Substitutions in a nanobody against a bacterial carrier domain-containing protein

The target was a bacterial carrier domain-containing protein, possibly just one domain of it: MNDLRQKITVQFHETLDATDSKLLVDELKDDTVLLDSGLDSLGFAILVARLEEELEFDPFVEMEDAVYPVTFGDFIAIYERREAQE

The starting nanobody, numbered sequentially along its chain: QVQLVESGGGLVQAGGSLRLSCAASGSFDAALATGWYRQAPGKERELVAAISVIGRTKYADSVKGRFTISRDNAKNTVYLQMNSLKPEDTAVYYCNFRVIWLGGGPVGFLAYWGKGTPVTVSS

All structures, and all judgements of whether binding rose, fell or held, were computed rather than measured.

The first design, Arg56→Lys/Gly108→Met, was predicted to reduce affinity relative to the starting nanobody, which remained the baseline. In CDR2, lysine only grazed target Glu53, as arginine had. In CDR3, methionine packed against target Tyr68, which glycine had merely brushed. These contacts did not explain the loss.

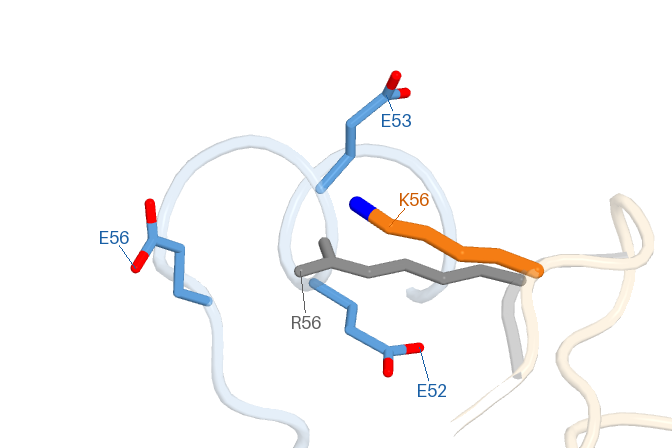
Arg56→Lys near target Glu52, Glu53 and Glu56, with the old side chain gray, the new one orange and target residues blue. Here and below, any dashes link polar atoms that lie close in one sampled model; a bond that most other predictions lack is treated as absent in the text.

The binder bearing Ile54→Arg/Arg56→Met/Ile100→Leu was predicted to bind about as well as the baseline and was not kept. Arg54 in CDR2 retained the contact with target Ala49, reached Glu52 and formed a salt bridge with Glu53, while Met56 stayed peripheral. Leu100 in CDR3 extended from target Ser41 to Phe44 and Ala45. However, binder Leu32 lost its packing on target Ala45 and Val48, so gains and losses may have cancelled.

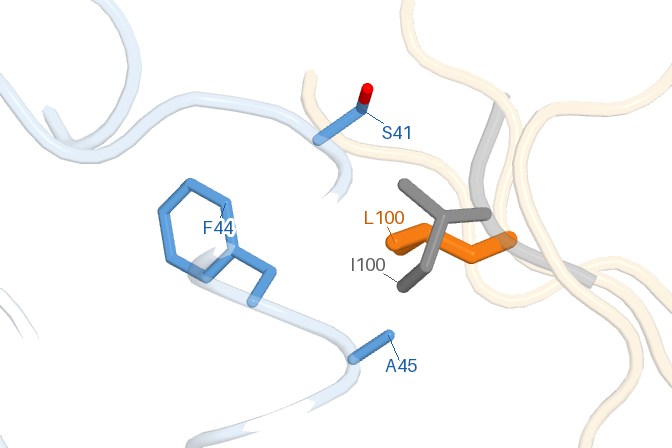
Ile100→Leu beside target Ser41, Phe44 and Ala45.

With Ala33→Leu/Ile100→His/Leu110→Ile/Ala111→Asn, the computed verdict was severe impairment. No reliable binding arrangement emerged. Ile100 had rested on target Ser41, and Leu110 on Ala66 and Tyr68, whereas the alanines had contributed little contact. Polar histidine may have suited position 100 poorly, but no substitution could be singled out.

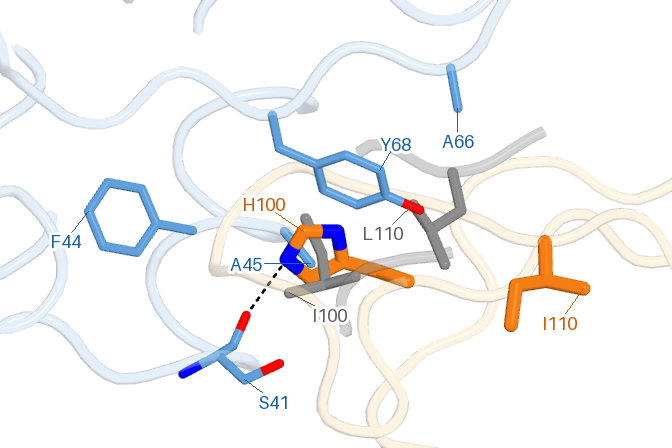
Ile100→His and Leu110→Ile with target Ser41, Phe44, Ala45, Ala66 and Tyr68.

The Ala31→Lys/Leu32→Lys/Ser52→Asp/Phe109→Leu variant was predicted to reduce affinity sharply, and its placement on the target was uncertain. Phe109 in CDR3 had filled a hydrophobic site formed by target Val48, Phe60, Pro69 and Phe75, and Leu32 in CDR1 had covered Ala45 and Val48. Shrinking the former and charging the latter plausibly undermined this nonpolar packing.

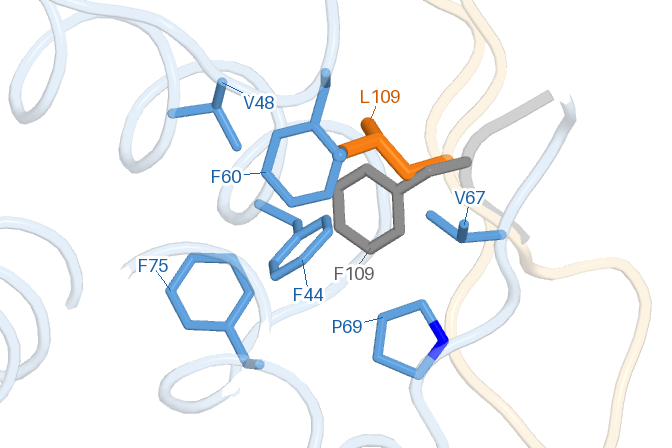
Phe109→Leu among target Phe44, Val48, Phe60, Pro69 and Phe75.

The binder carrying Asp29→Ser/Gly105→Met/Pro106→Leu/Gly108→Tyr was expected to bind less well than the baseline. Position 29 in CDR1 lost its backbone hydrogen bond to target Ser41. In CDR3, Met105 made only glancing contact, Leu106 took over proline's packing on target Tyr68 and Val70, and Tyr108 leaned on Tyr68. The lost bond, or the loss of flexible glycines, may have outweighed the added packing.

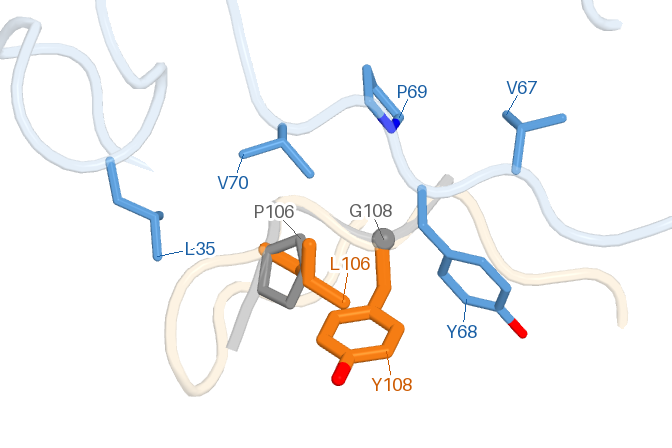
Pro106→Leu and Gly108→Tyr near target Val67, Tyr68, Pro69 and Val70.

For Ala33→Arg/Gly105→Met/Val107→Leu, the prediction was impaired binding. Arg33 in CDR1 gained a salt bridge to target Glu52 and packing on Val61. Leu107 in CDR3 added target Leu34 to valine's contacts with Leu35 and Phe44, while Met105 hardly met the target. The chemistry looked complementary, leaving the decline unexplained.

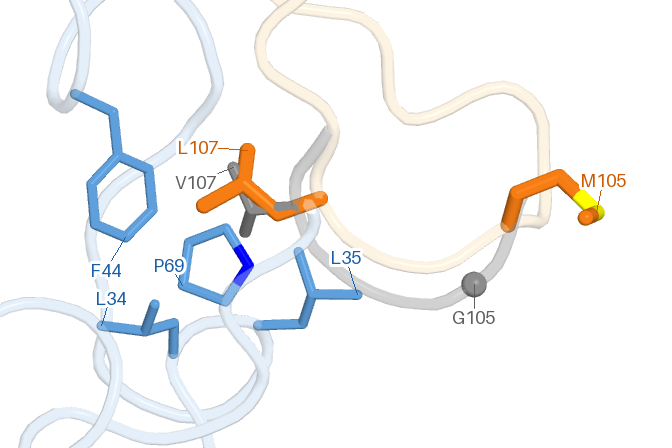
Val107→Leu and Gly105→Met near target Leu34, Leu35, Phe44 and Pro69.

Asp29→Val/Gly105→Val/Leu110→Ile was computed to be an affinity-reducing change. Val29 packed on target Ser41 without the former hydrogen bond, Val105 settled against Leu35, and Ile110 preserved the contacts with Ala66 and Tyr68. Elsewhere, some contacts formed, but binder Ala30, Leu32 and Arg98 each lost packing, suggesting a less favorable seating.

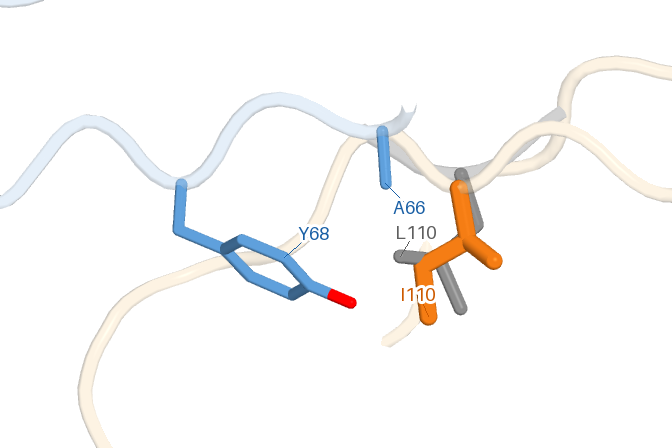
Leu110→Ile beside target Ala66 and Tyr68.

The binder with Leu32→Met/Ala50→His/Ile54→Val/Arg98→Pro was predicted to bind far worse than the baseline, with no dependable model of the complex. Arg98 in CDR3 had hydrogen-bonded to the backbone of target Phe60, Val61 and Met63. Proline cannot donate such bonds and restricts the backbone, making it a reasonable suspect, although the other substitutions may have contributed.

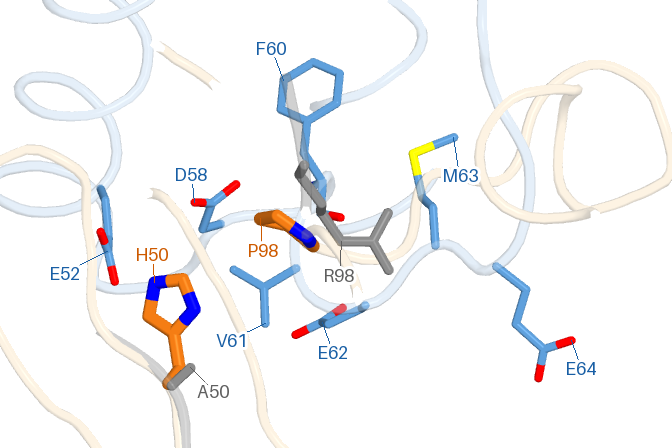
Arg98→Pro and Ala50→His laid onto the earlier design's pose, near target Glu52, Asp58, Phe60, Val61 and Met63.

When Ile54→Phe/Ile100→Arg/Gly108→Asp/Phe109→Gly was introduced, the computed verdict was a large impairment. The binder could not be placed reliably. Glycine removed the ring that had occupied the site around target Phe60, while positions 100 and 108 brought charges near largely nonpolar surface. Either could have been costly.

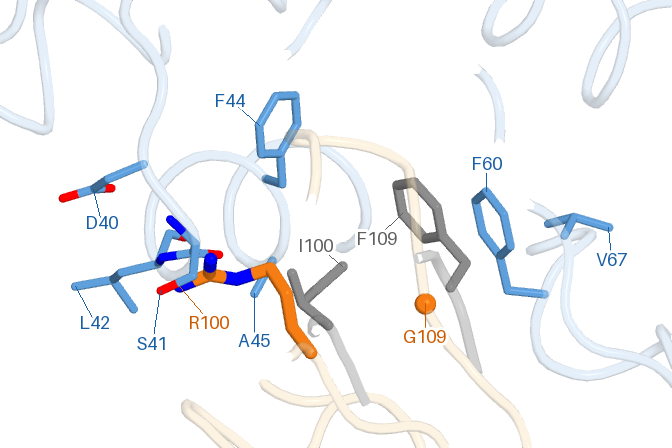
Phe109→Gly and Ile100→Arg laid onto the earlier design's pose, near target Ser41, Phe44, Ala45 and Phe60.

The Ala30→Leu/Ser52→Thr/Gly105→Arg/Leu110→Arg variant was predicted to lower affinity greatly, again without a trustworthy arrangement. Positions 52 and 105 had made little contact. Leucine may have crowded target Ser41, where Ala30 had sat, or arginine may have fitted poorly in Leu110's place against target Ala66 and Tyr68.

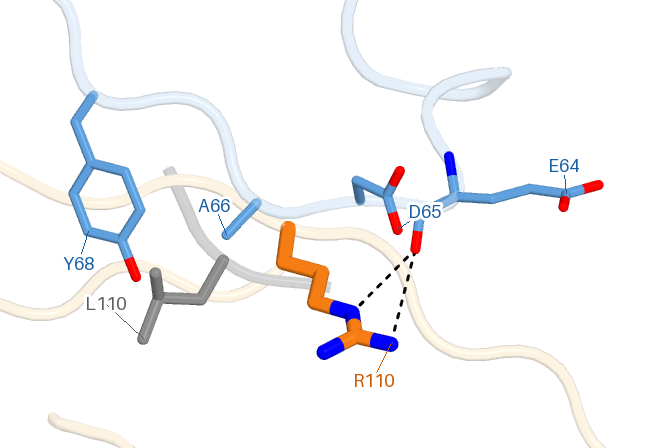
Leu110→Arg near target Glu64, Asp65, Ala66 and Tyr68.

The binder bearing Ala33→Tyr/Ser52→Pro/Gly108→Pro/Phe109→Tyr was expected to bind far more weakly than the baseline. Its position on the target was unresolved. Tyrosine would add a hydroxyl to Phe109's hydrophobic site, and the neighboring proline might distort the backbone that had hydrogen-bonded to target Val67. The substitutions at 33 and 52 could also have mattered.

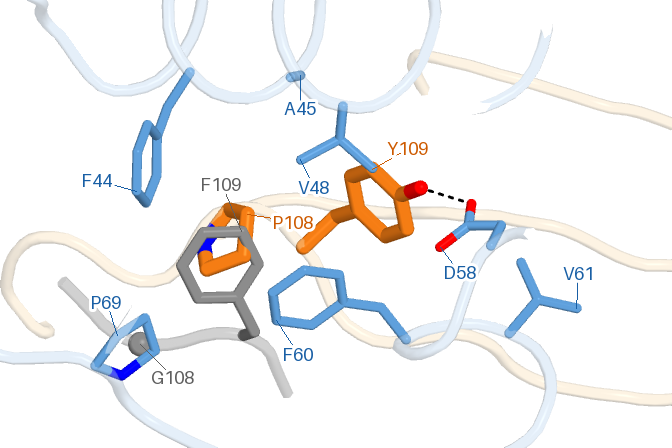
Phe109→Tyr and Gly108→Pro near target Phe44, Val48, Phe60 and Pro69.

With Pro106→Ile/Gly108→Phe/Leu110→Ile, the predicted verdict was impairment. Phe108 packed on target Tyr68, but Ile106 lost Val70, and Ile110 lost Tyr68 and only skimmed Ala66. A bulky residue at 108 may have gained its contact at its neighbors' expense.

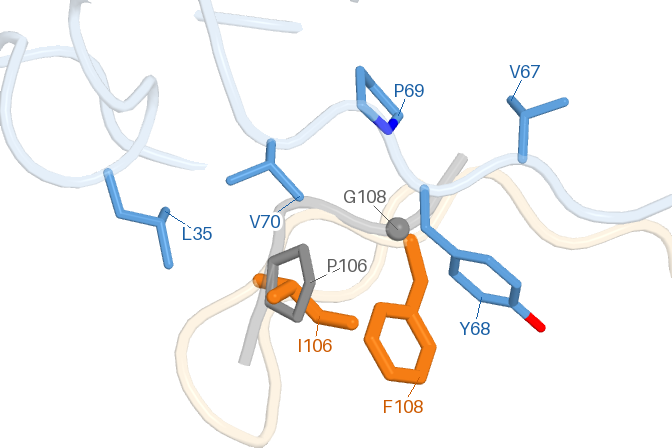
Pro106→Ile and Gly108→Phe near target Val67, Tyr68, Pro69 and Val70.

Ile54→Leu/Ile100→Val/Gly103→Thr/Pro106→Gly was predicted to enhance affinity and became the new baseline. Leu54 added target Ile46 to its contact with Ala49, Val100 added Ala45 to Ser41, and Thr103 reached Tyr68 from a previously unengaged CDR3 position. Gly106 gave up proline's packing, but neighboring Val107 gained contact with target Leu34 and a backbone hydrogen bond with Pro69. A more flexible loop may have settled closer to the target.

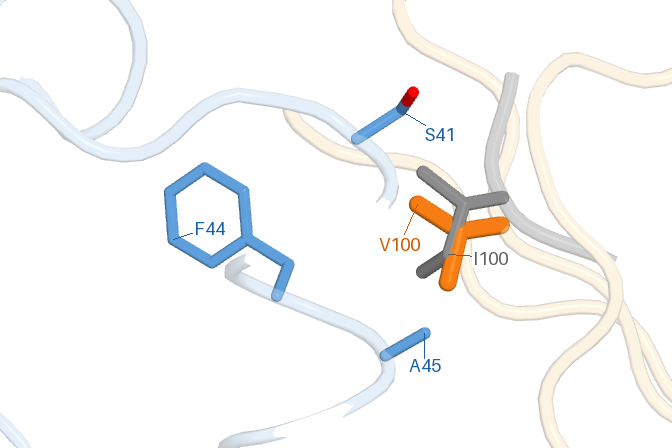
Ile100→Val beside target Ser41, Phe44 and Ala45.

The binder carrying Ser52→Asn/Arg56→Lys was predicted to bind better than this baseline and replaced it. Asn52 in CDR2 only brushed target Ala49, as serine had. Lys56 kept the salt bridge that arginine by now made with target Glu53, though not its packing. The contacts did not explain the gain. Lys56 had also appeared in the first design, which points tentatively to Met108 as the problem there.

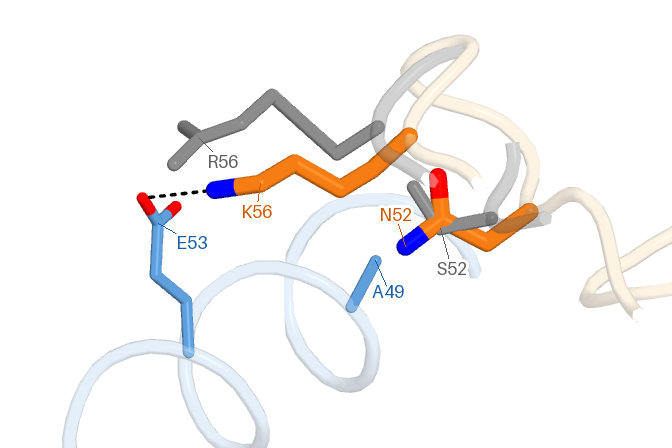
Arg56→Lys and Ser52→Asn near target Ala49 and Glu53.

For Arg98→Lys/Leu102→Tyr, the computed verdict was severe impairment. Lys98 packed on target Val61, just as arginine did in this baseline. Tyr102 in CDR3 kept leucine's contacts with target Leu35 and Ser41, added Asp40 and Phe44, and hydrogen-bonded to the backbone of Leu39, Asp40 and Ser41. Binder Leu110 lost target Tyr68 as Thr103 gained it. These richer contacts did not account for so large a decline.

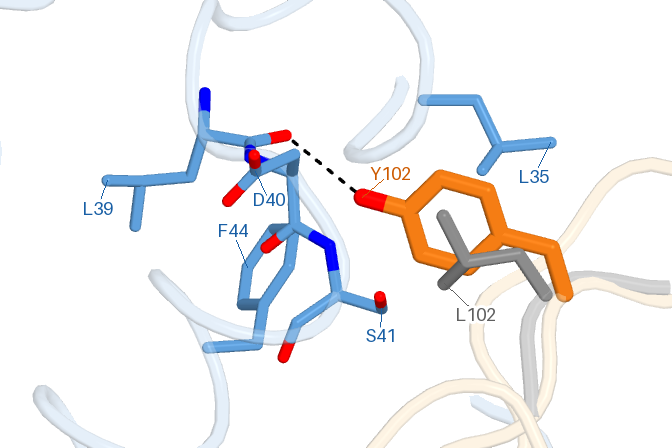
Leu102→Tyr among target Leu35, Leu39, Asp40, Ser41 and Phe44.

Leu54→Ile/Val100→Ile was predicted to be affinity-neutral, so the baseline stood. Ile54 covered target Ile46 and Ala49 as leucine had, and Ile100 added Phe44 to Ser41 and Ala45. Since restoring both original residues made little difference, the earlier gain that included them probably owed more to Thr103, Gly106 or both.

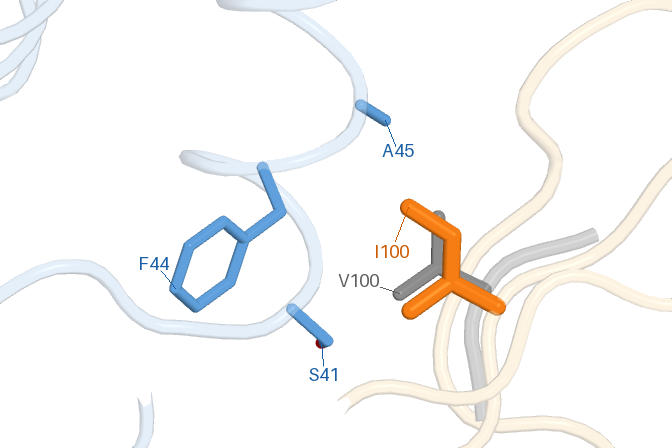
Val100→Ile beside target Ser41, Phe44 and Ala45.

The binder with Trp101→Asn/Gly105→Arg/Leu110→Ala was predicted to bind better than the baseline and was kept. Position 101 in CDR3 had no stable contact before or after. Ala110 retained target Ala66 but released Tyr68, against which Arg105 and Thr103 now packed. Binder Leu102 also gained target Asp40 and Phe44. Shortening residue 110 may have let the loop rearrange around Tyr68, although the individual contributions were not separated.

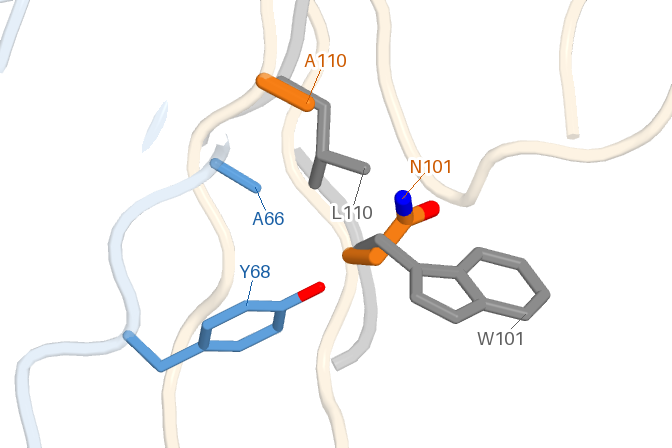
Leu110→Ala and Trp101→Asn, with target Ala66 and Tyr68.

This design was the best overall, with a confidently modelled interface and far better predicted binding than the start. It carried Ser52→Asn/Ile54→Leu/Arg56→Lys/Ile100→Val/Trp101→Asn/Gly103→Thr/Gly105→Arg/Pro106→Gly/Leu110→Ala.

Its sequence was: QVQLVESGGGLVQAGGSLRLSCAASGSFDAALATGWYRQAPGKERELVAAINVLGKTKYADSVKGRFTISRDNAKNTVYLQMNSLKPEDTAVYYCNFRVVNLTGRGVGFAAYWGKGTPVTVSS

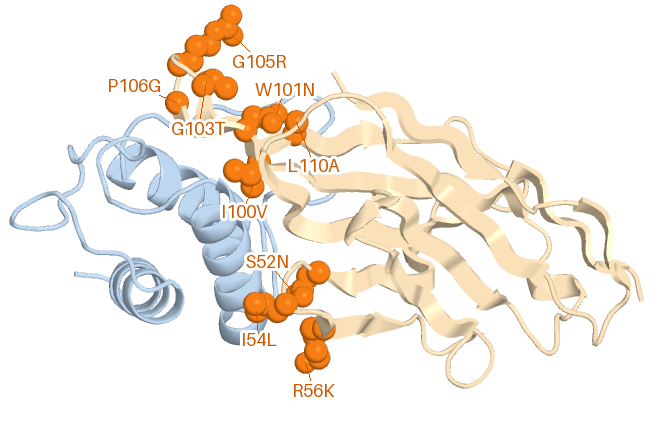
The final complex, with the target pale blue, the binder pale orange and side chains differing from the start as orange spheres.

The predictions favored a mainly hydrophobic interface built around CDR3. Binder Phe109 filled the site formed by target Val48, Phe60, Pro69 and Phe75, while Leu102 and Val107 covered Leu35 and Phe44. Backbone hydrogen bonds joined binder residues 107 and 109 to target Pro69 and Val67. Along the target helix from Ser41 to Ala49, modest aliphatic side chains were favored: Ala30, Leu32, Val53, leucine or isoleucine at 54, and valine or isoleucine at 100.

Around this core, the models favored positive charges opposite the target's acids, with binder Lys56 meeting Glu53, Lys58 meeting Glu52 and Arg98 meeting Asp58. Target Tyr68 was well served by binder Thr103 and Arg105, alongside flexible Gly106 and small Ala110.

The predictions argued against replacing binder Phe109, Arg98 or Gly108, putting tyrosine at 102, or placing charges at 32 or 100. Each occurred only in designs with weaker predicted binding, though always with other substitutions. Extra contacts alone were an unreliable guide to what the predictions favored.